# Substitutions in a nanobody against an ArsC family regulator

The target is a bacterial ArsC family transcriptional regulator: MENVIYGIKNCDTMKKTFAWFAGASVGYRFHDYKKSGIGAATLASWCARLGWEALINTRGTTWRRLAPEQRVLADTAAAIALMQAQPSLIRRPLIETVSGELIIGFDAQRLAAIFVENPQ

The starting nanobody is: QWQLVESGGGLVQAGGSLRLSCTASGFTLSINDNGWYRQTAGNEREWVAFITDDDSTSYADSVKGRFTISRDNAKNTVYLQMNSLKPEDTAVYYCATQASRSGYYRAYWGQGTPVTVSS

The predicted pose of the binder on its target:
Amino acid sequence: MENVIYGIKNCDTMKKTFAWFAGASVGYRFHDYKKSGIGAATLASWCARLGWEALINTRGTTWRRLAPEQRVLADTAAAIALMQAQPSLIRRPLIETVSGELIIGFDAQRLAAIFVENPQ
Amino acid sequence: QWQLVESGGGLVQAGGSLRLSCTASGFTLSINDNGWYRQTAGNEREWVAFITDDDSTSYADSVKGRFTISRDNAKNTVYLQMNSLKPEDTAVYYCATQASRSGYYRAYWGQGTPVTVSS
Repeated sequence: MENVIYGIKNCDTMKKTFAWFAGASVGYRFHDYKKSGIGAATLASWCARLGWEALINTRGTTWRRLAPEQRVLADTAAAIALMQAQPSLIRRPLIETVSGELIIGFDAQRLAAIFVENPQ
Repeated sequence: QWQLVESGGGLVQAGGSLRLSCTASGFTLSINDNGWYRQTAGNEREWVAFITDDDSTSYADSVKGRFTISRDNAKNTVYLQMNSLKPEDTAVYYCATQASRSGYYRAYWGQGTPVTVSS
């Protein structure tokens, strides 16, 4: 069991995330949505735990470029299909810890609480 | 077997410049992400700058516009150019590389090079 960081390499938030893990000496696997895609089963598991609304970045250009009807997501299945078709819509980083926590976004205080103050 | 060696630290007056070097032996820097960190006595290490394997860079807010990270692949070396130095930049500076083994990333550290900025 290993920590996994999901996202798209070479965005500023992802670089801060990698730098934080290096500085804390916390190891990880990196899953690049653009290079490897993301499976429907994985997205379904995340949606069940967090809700699809927590996973989709609605503040970026990819969201704003969608046709208005594409932004009206009727259910989880539609959200999963959209995220698979357009992985840049998935919020990043998404961090799955060895203890099973899912963390969305870079939050150094939250990460320190998990990995430094309560080491796994 | 894997080794990182920092050099180029020293004493400099405020407003001055230093160039730190970090040379790797036993592995290739260009296929890894690399970073600079600094530490003052009694404090945790602070991230300073990061460069990815495709040369994308990022900086801590406290050094943006003053510090530049770069890499020379022929020399297997990462640099930190530090300009407009301030007394608060005084620290031991560490080079780190994030290397992957079987898809798992871990950080490898040098021993550090001290930098003192006098007022």

All structures and binding effects here are computed predictions, not experimental measurements.

The first design is Ser56Trp + Gln98Ile. In the binder's CDR2 loop, Ser56 hydrogen-bonds to target Lys15, while Gln98 in CDR3 lies against target Ala22 and hydrogen-bonds to Tyr28 and the Phe18 backbone. The new binder is predicted to bind more tightly, and both substitutions are kept. Trp56 rests on target Lys15 and Ile98 on target Phe18 and Ala22, a nonpolar patch that plausibly suits a hydrocarbon better than an amide.

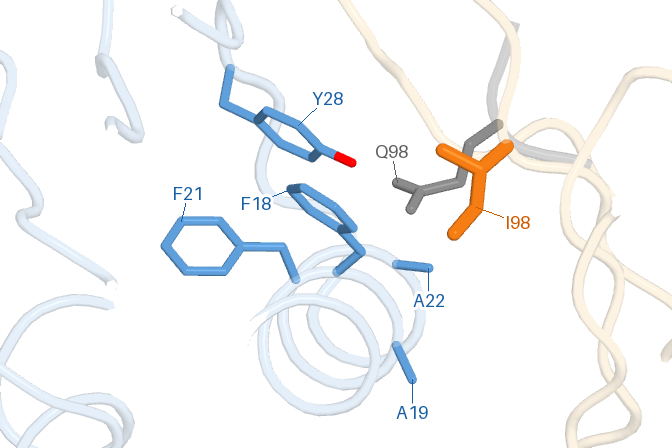
Gln98Ile, with the old side chain gray, the new one orange, and target Phe18, Ala22, Tyr28 and their neighbors blue. These views use one predicted model apiece and draw its polar contacts as dashes; some don't hold up in repeat predictions, and the text doesn't count them.

Thr52Glu + Ile98Phe changes a CDR2 residue touching target Lys15 and the isoleucine on target Phe18 and Ala22. The prediction is a large regression from the best design so far. No reliable complex emerges, so crowding by the ring or a poorly placed charge can only be guesses.

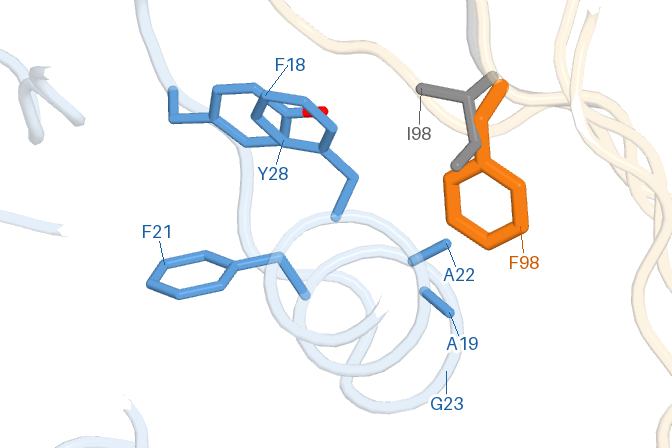
Ile98Phe overlaid on the earlier pose, near target Phe18, Ala22 and Tyr28.

Next comes Thr52Leu alone, again beside target Lys15. The result is a far looser binder in the model, with no dependable placement. The site may prefer small, polar threonine to longer side chains.

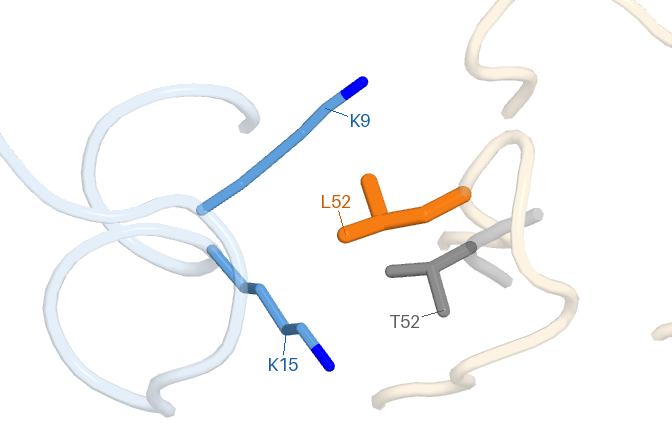
Thr52Leu beside target Lys9 and Lys15.

Asp53Glu + Gly103Trp alters a salt bridge partner of target Lys9 and a CDR3 glycine that grazes the target strand from Tyr28 to Phe30. Carrying both, the binder forms a much weaker predicted interaction. Its position is uncertain, and neither substitution can be singled out.

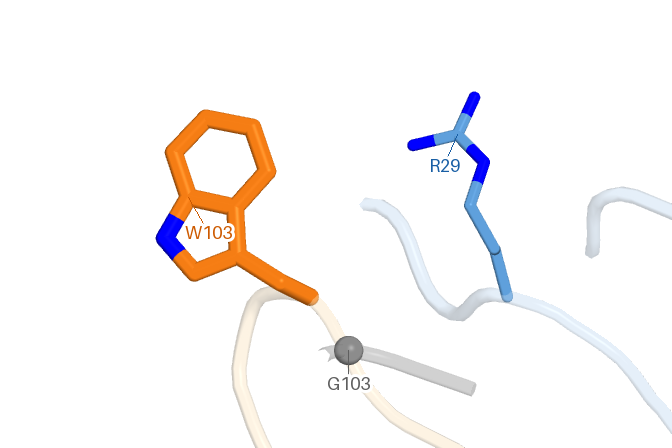
Gly103Trp overlaid on the earlier pose, near target Arg29.

Trp56Ser returns the tryptophan on target Lys15 to serine. With it, the binder's hold is expected to tighten, making this the best design so far. Ser56 regains its hydrogen bond. Binder Asp54 loses a salt bridge to target Lys15, but Asp33 recovers one to target Lys9, and Trp47 and Phe50 again meet target Lys16 and Lys15. Tryptophan probably disturbed these contacts. Only Gln98Ile now remains, so it accounts for the gain over the start.

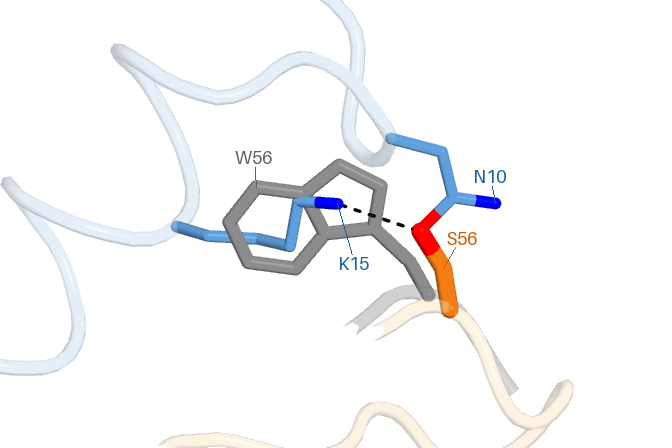
Trp56Ser near target Asn10 and Lys15, with the old binder overlaid on the new pose.

In Asn32Tyr + Asp33Asn + Thr52Leu, CDR1's Asn32 has no lasting contact, Asp33 pairs with target Lys9, and Thr52 touches target Lys15. This design is predicted to bind more loosely. Neither new CDR1 residue engages the target steadily, and the lost salt bridge is a likely cost. Leu52 touches target Lys15, while binder Phe50 and Thr57 let go of it. The contacts do not explain why Thr52Leu alone caused a larger drop.

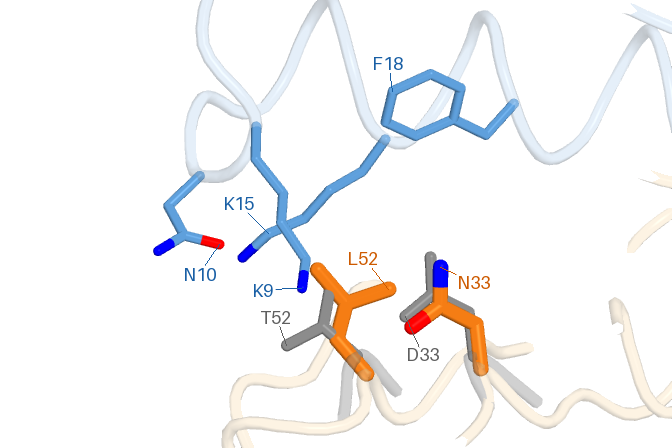
Thr52Leu and Asp33Asn near target Lys9, Asn10, Lys15 and Phe18.

Ser56Gly + Ile98Val + Tyr104Phe trims the serine bonded to target Lys15, the isoleucine on target Ala22, and a CDR3 ring lying across target Glu2, Gly27 and Tyr28. The model gives a large improvement, and all three carry forward. Gly56 and Val98 only brush the target, Phe104 also reaches target Arg29, and framework Trp109 gains a hydrogen bond to target Ser25. Smaller side chains may let the surfaces settle together, though this design cannot divide the credit.

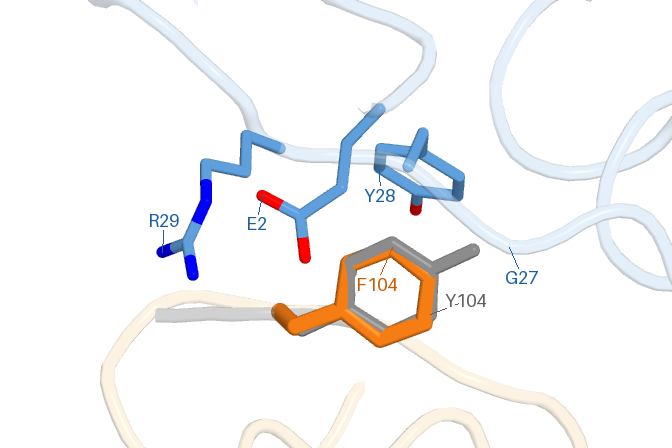
Tyr104Phe against target Glu2, Gly27, Tyr28 and Arg29.

Gly103Asp + Tyr105Met + Ala107Val is confined to CDR3. Gly103 skims the target strand, Tyr105 pairs backbone to backbone with target Tyr28, and Ala107 sits on target Ala22. The resulting binder is computed to be far looser, without a trustworthy bound structure. Enlarging two small residues may leave the loop too little room.

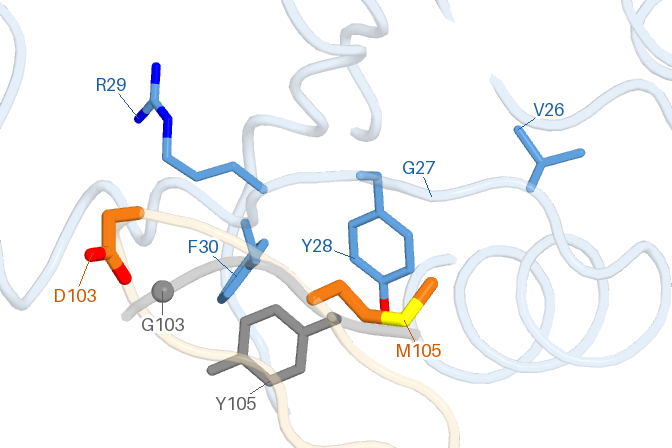
Tyr105Met and Gly103Asp along target Val26 to Phe30.

Val98Gln restores the original residue where valine lightly meets target Ala22 and Tyr28. With glutamine, the predicted interaction is much weaker, even though Gln98 contacts Ala22 and hydrogen-bonds to Tyr28. That bond probably fails to repay the cost of stripping water from an amide on this nonpolar patch.

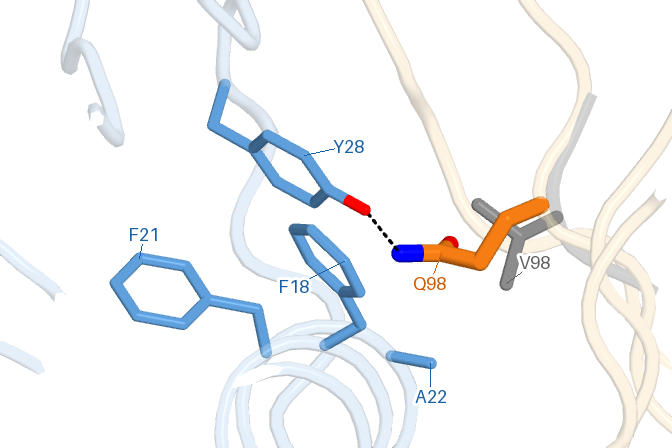
Val98Gln among target Phe18, Phe21, Ala22 and Tyr28.

Ser58Trp + Gly103Tyr replaces a serine that hydrogen-bonds to target Asp12 and touches Lys15, along with the glycine by the target strand. The binder's hold is expected to loosen sharply. The model finds no convincing arrangement, perhaps because one or both rings do not fit.

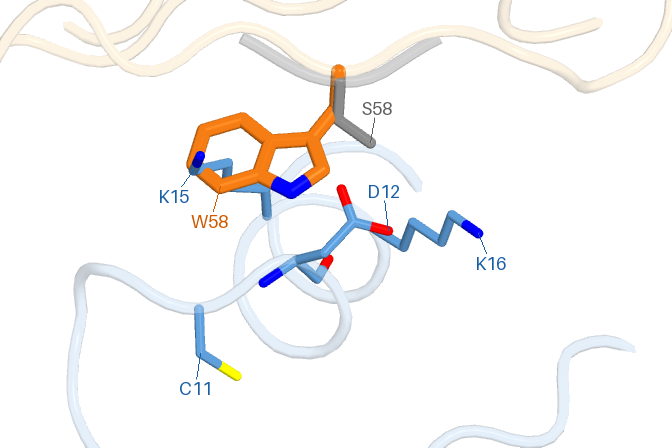
Ser58Trp overlaid on the earlier pose, near target Asp12, Lys15 and Lys16.

Gly56Val + Phe104Tyr changes the glycine just within reach of target Lys15 and the ring spanning target Glu2 and Gly27 to Arg29. This binder is predicted to bind far more loosely. Val56 now presses on Lys15, and Tyr104 bonds to the Gly27 backbone, but binder Asp33, Trp47 and Ser58 lose their contacts with target Lys9, Lys16 and Asp12, respectively. Those losses may outweigh the gains.

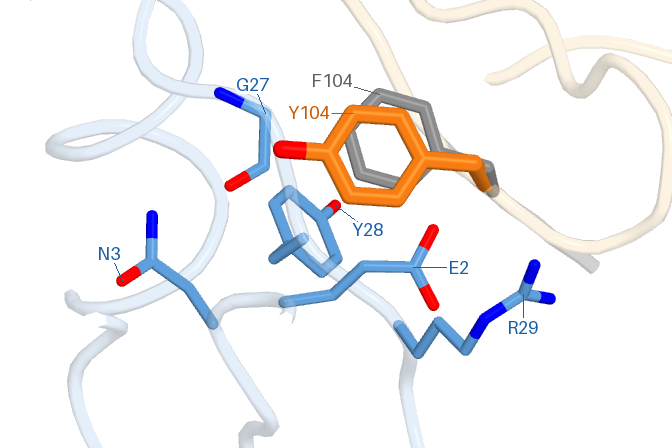
Phe104Tyr near target Glu2, Asn3 and Gly27 to Arg29.

Phe104Tyr alone adds a hydroxyl to that same ring. The prediction shows essentially no change from the best design so far, which keeps Phe104. Tyrosine covers the same target residues, so the previous loss points to Gly56Val, whose branched side chain may displace CDR2.

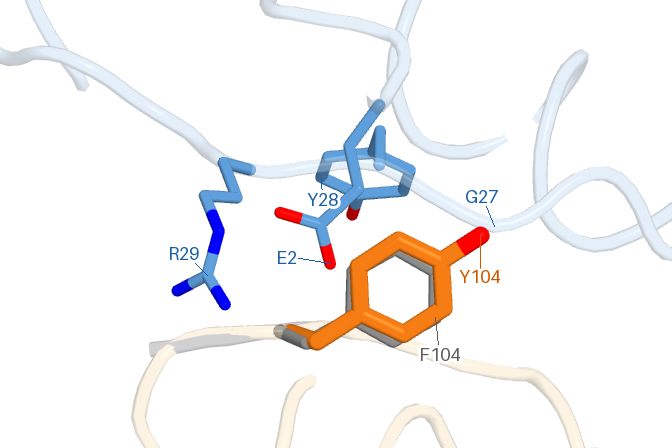
Phe104Tyr against target Glu2, Gly27, Tyr28 and Arg29.

Phe104Trp + Tyr105Asn enlarges that ring and removes its neighbor's, which rests on target Tyr28. The result is modelled as about equally tight and is not adopted. Trp104 covers the same surface, and Asn105 keeps the backbone pairing with Tyr28 while adding a hydrogen bond, though binder Asp54 loses its bond to target Asn10. Position 105 may work mainly through its backbone.

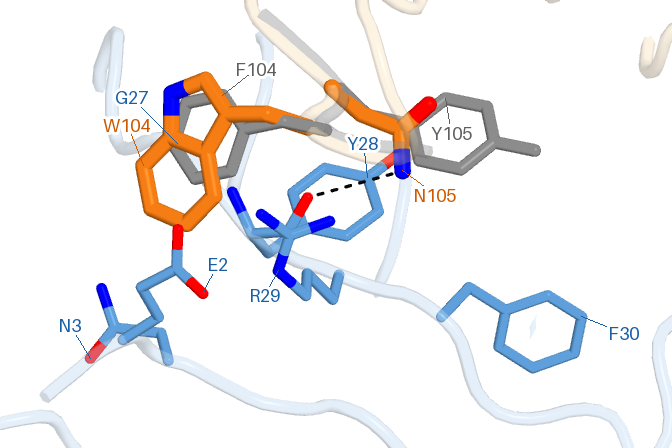
Phe104Trp and Tyr105Asn near target Glu2 and Gly27 to Phe30.

Gly56Gln + Ser58Gln + Gly103Gln lengthens three small residues facing target Lys15, Asp12 and the strand, respectively. Carrying these, the binder has a much weaker computed interaction. Added bulk is a plausible cause, but the structure is too uncertain to tell.

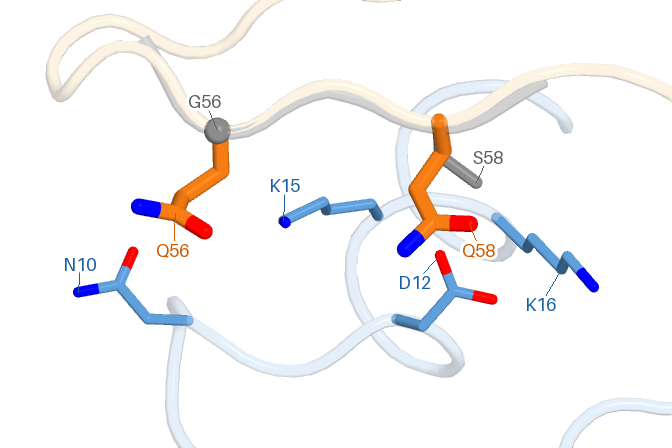
Ser58Gln and Gly56Gln overlaid on the earlier pose, near target Asn10, Asp12, Lys15 and Lys16.

Gly103Gln alone changes the glycine skimming target Tyr28 to Phe30. With it present, the hold is predicted to loosen. Glutamine makes no more contact than glycine, and binder Asp54 loses its bond to target Asn10. The loop may need glycine's backbone freedom. The milder drop suggests that position 56, 58 or both added to the previous loss.

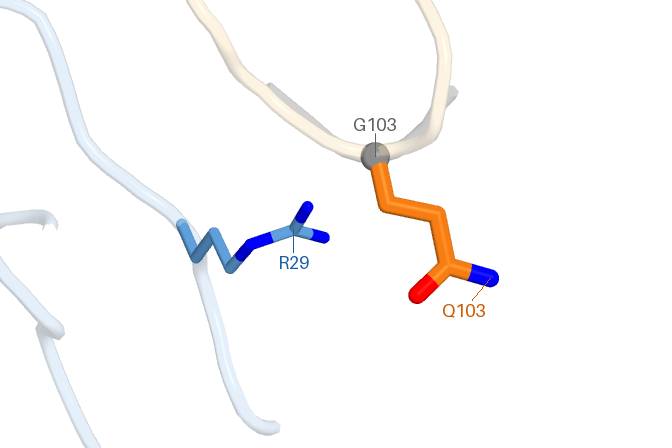
Gly103Gln beside target Arg29.

Asp33Asn + Val98Glu + Phe104Tyr changes the partner of target Lys9, the valine near target Ala22, and the ring over target Gly27. Predicted binding is far looser. Glu98 hydrogen-bonds to target Tyr28 and Tyr104 to the Gly27 backbone, but position 33 loses its salt bridge. Since Phe104Tyr alone is neutral, that loss, a charge on the nonpolar patch, or both are the likely causes.

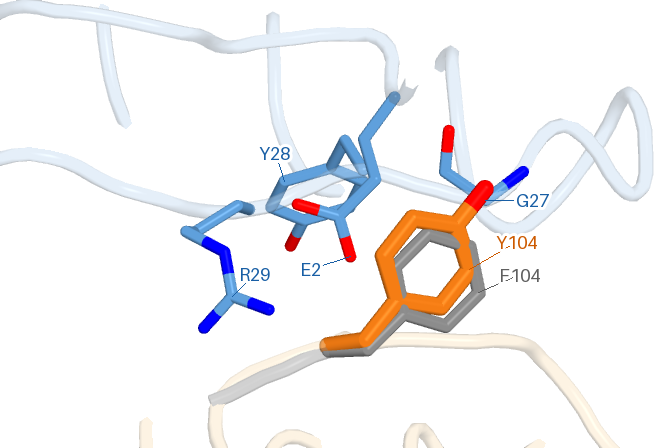
Phe104Tyr beside target Glu2 and Gly27 to Arg29.

In Thr57Val + Ser58His, the threonine's backbone bonds to target Lys15 and the serine bonds to target Asp12. The model shows a large regression. His58 keeps the Asp12 bond, but Val57 has no stable contact, and binder Asp33 and Phe50 lose target Lys9 and Phe18. The pair may shift how CDR2 sits against the target helix.

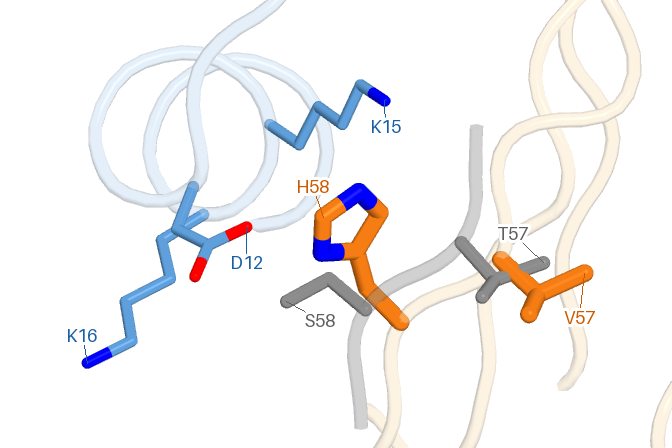
Ser58His and Thr57Val near target Asp12, Lys15 and Lys16.

The best design overall is Ser56Gly + Gln98Val + Tyr104Phe, predicted to bind far more tightly than the start: QWQLVESGGGLVQAGGSLRLSCTASGFTLSINDNGWYRQTAGNEREWVAFITDDDGTSYADSVKGRFTISRDNAKNTVYLQMNSLKPEDTAVYYCATVASRSGFYRAYWGQGTPVTVSS

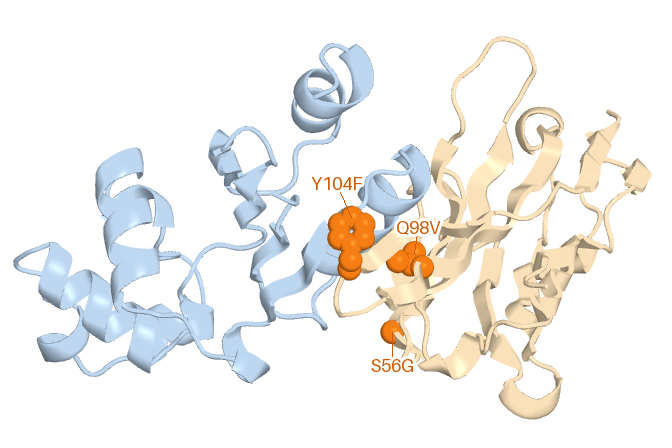
The final complex, with the target pale blue, the binder pale orange, and side chains that differ from the start as orange spheres.

The predictions favor a binder that meets target Lys9 with acidic Asp33 and Asp53, and lays framework Tyr37, Trp47, Phe50 and Trp109 along the target helix from Lys16 to Gly23. Around target Asp12 and Lys15, they favor compact CDR2 residues: Thr52, Thr57, Ser58, and glycine or serine at 56. In CDR3, they favor valine or isoleucine at 98, glycine at 103, an aromatic ring at 104, and backbone pairing between 105 and target Tyr28. They disfavor polar or charged side chains at 98, bulk at 52, 56, 58 or 103, and changes that cost Asp33 its salt bridge, even when new hydrogen bonds appear elsewhere.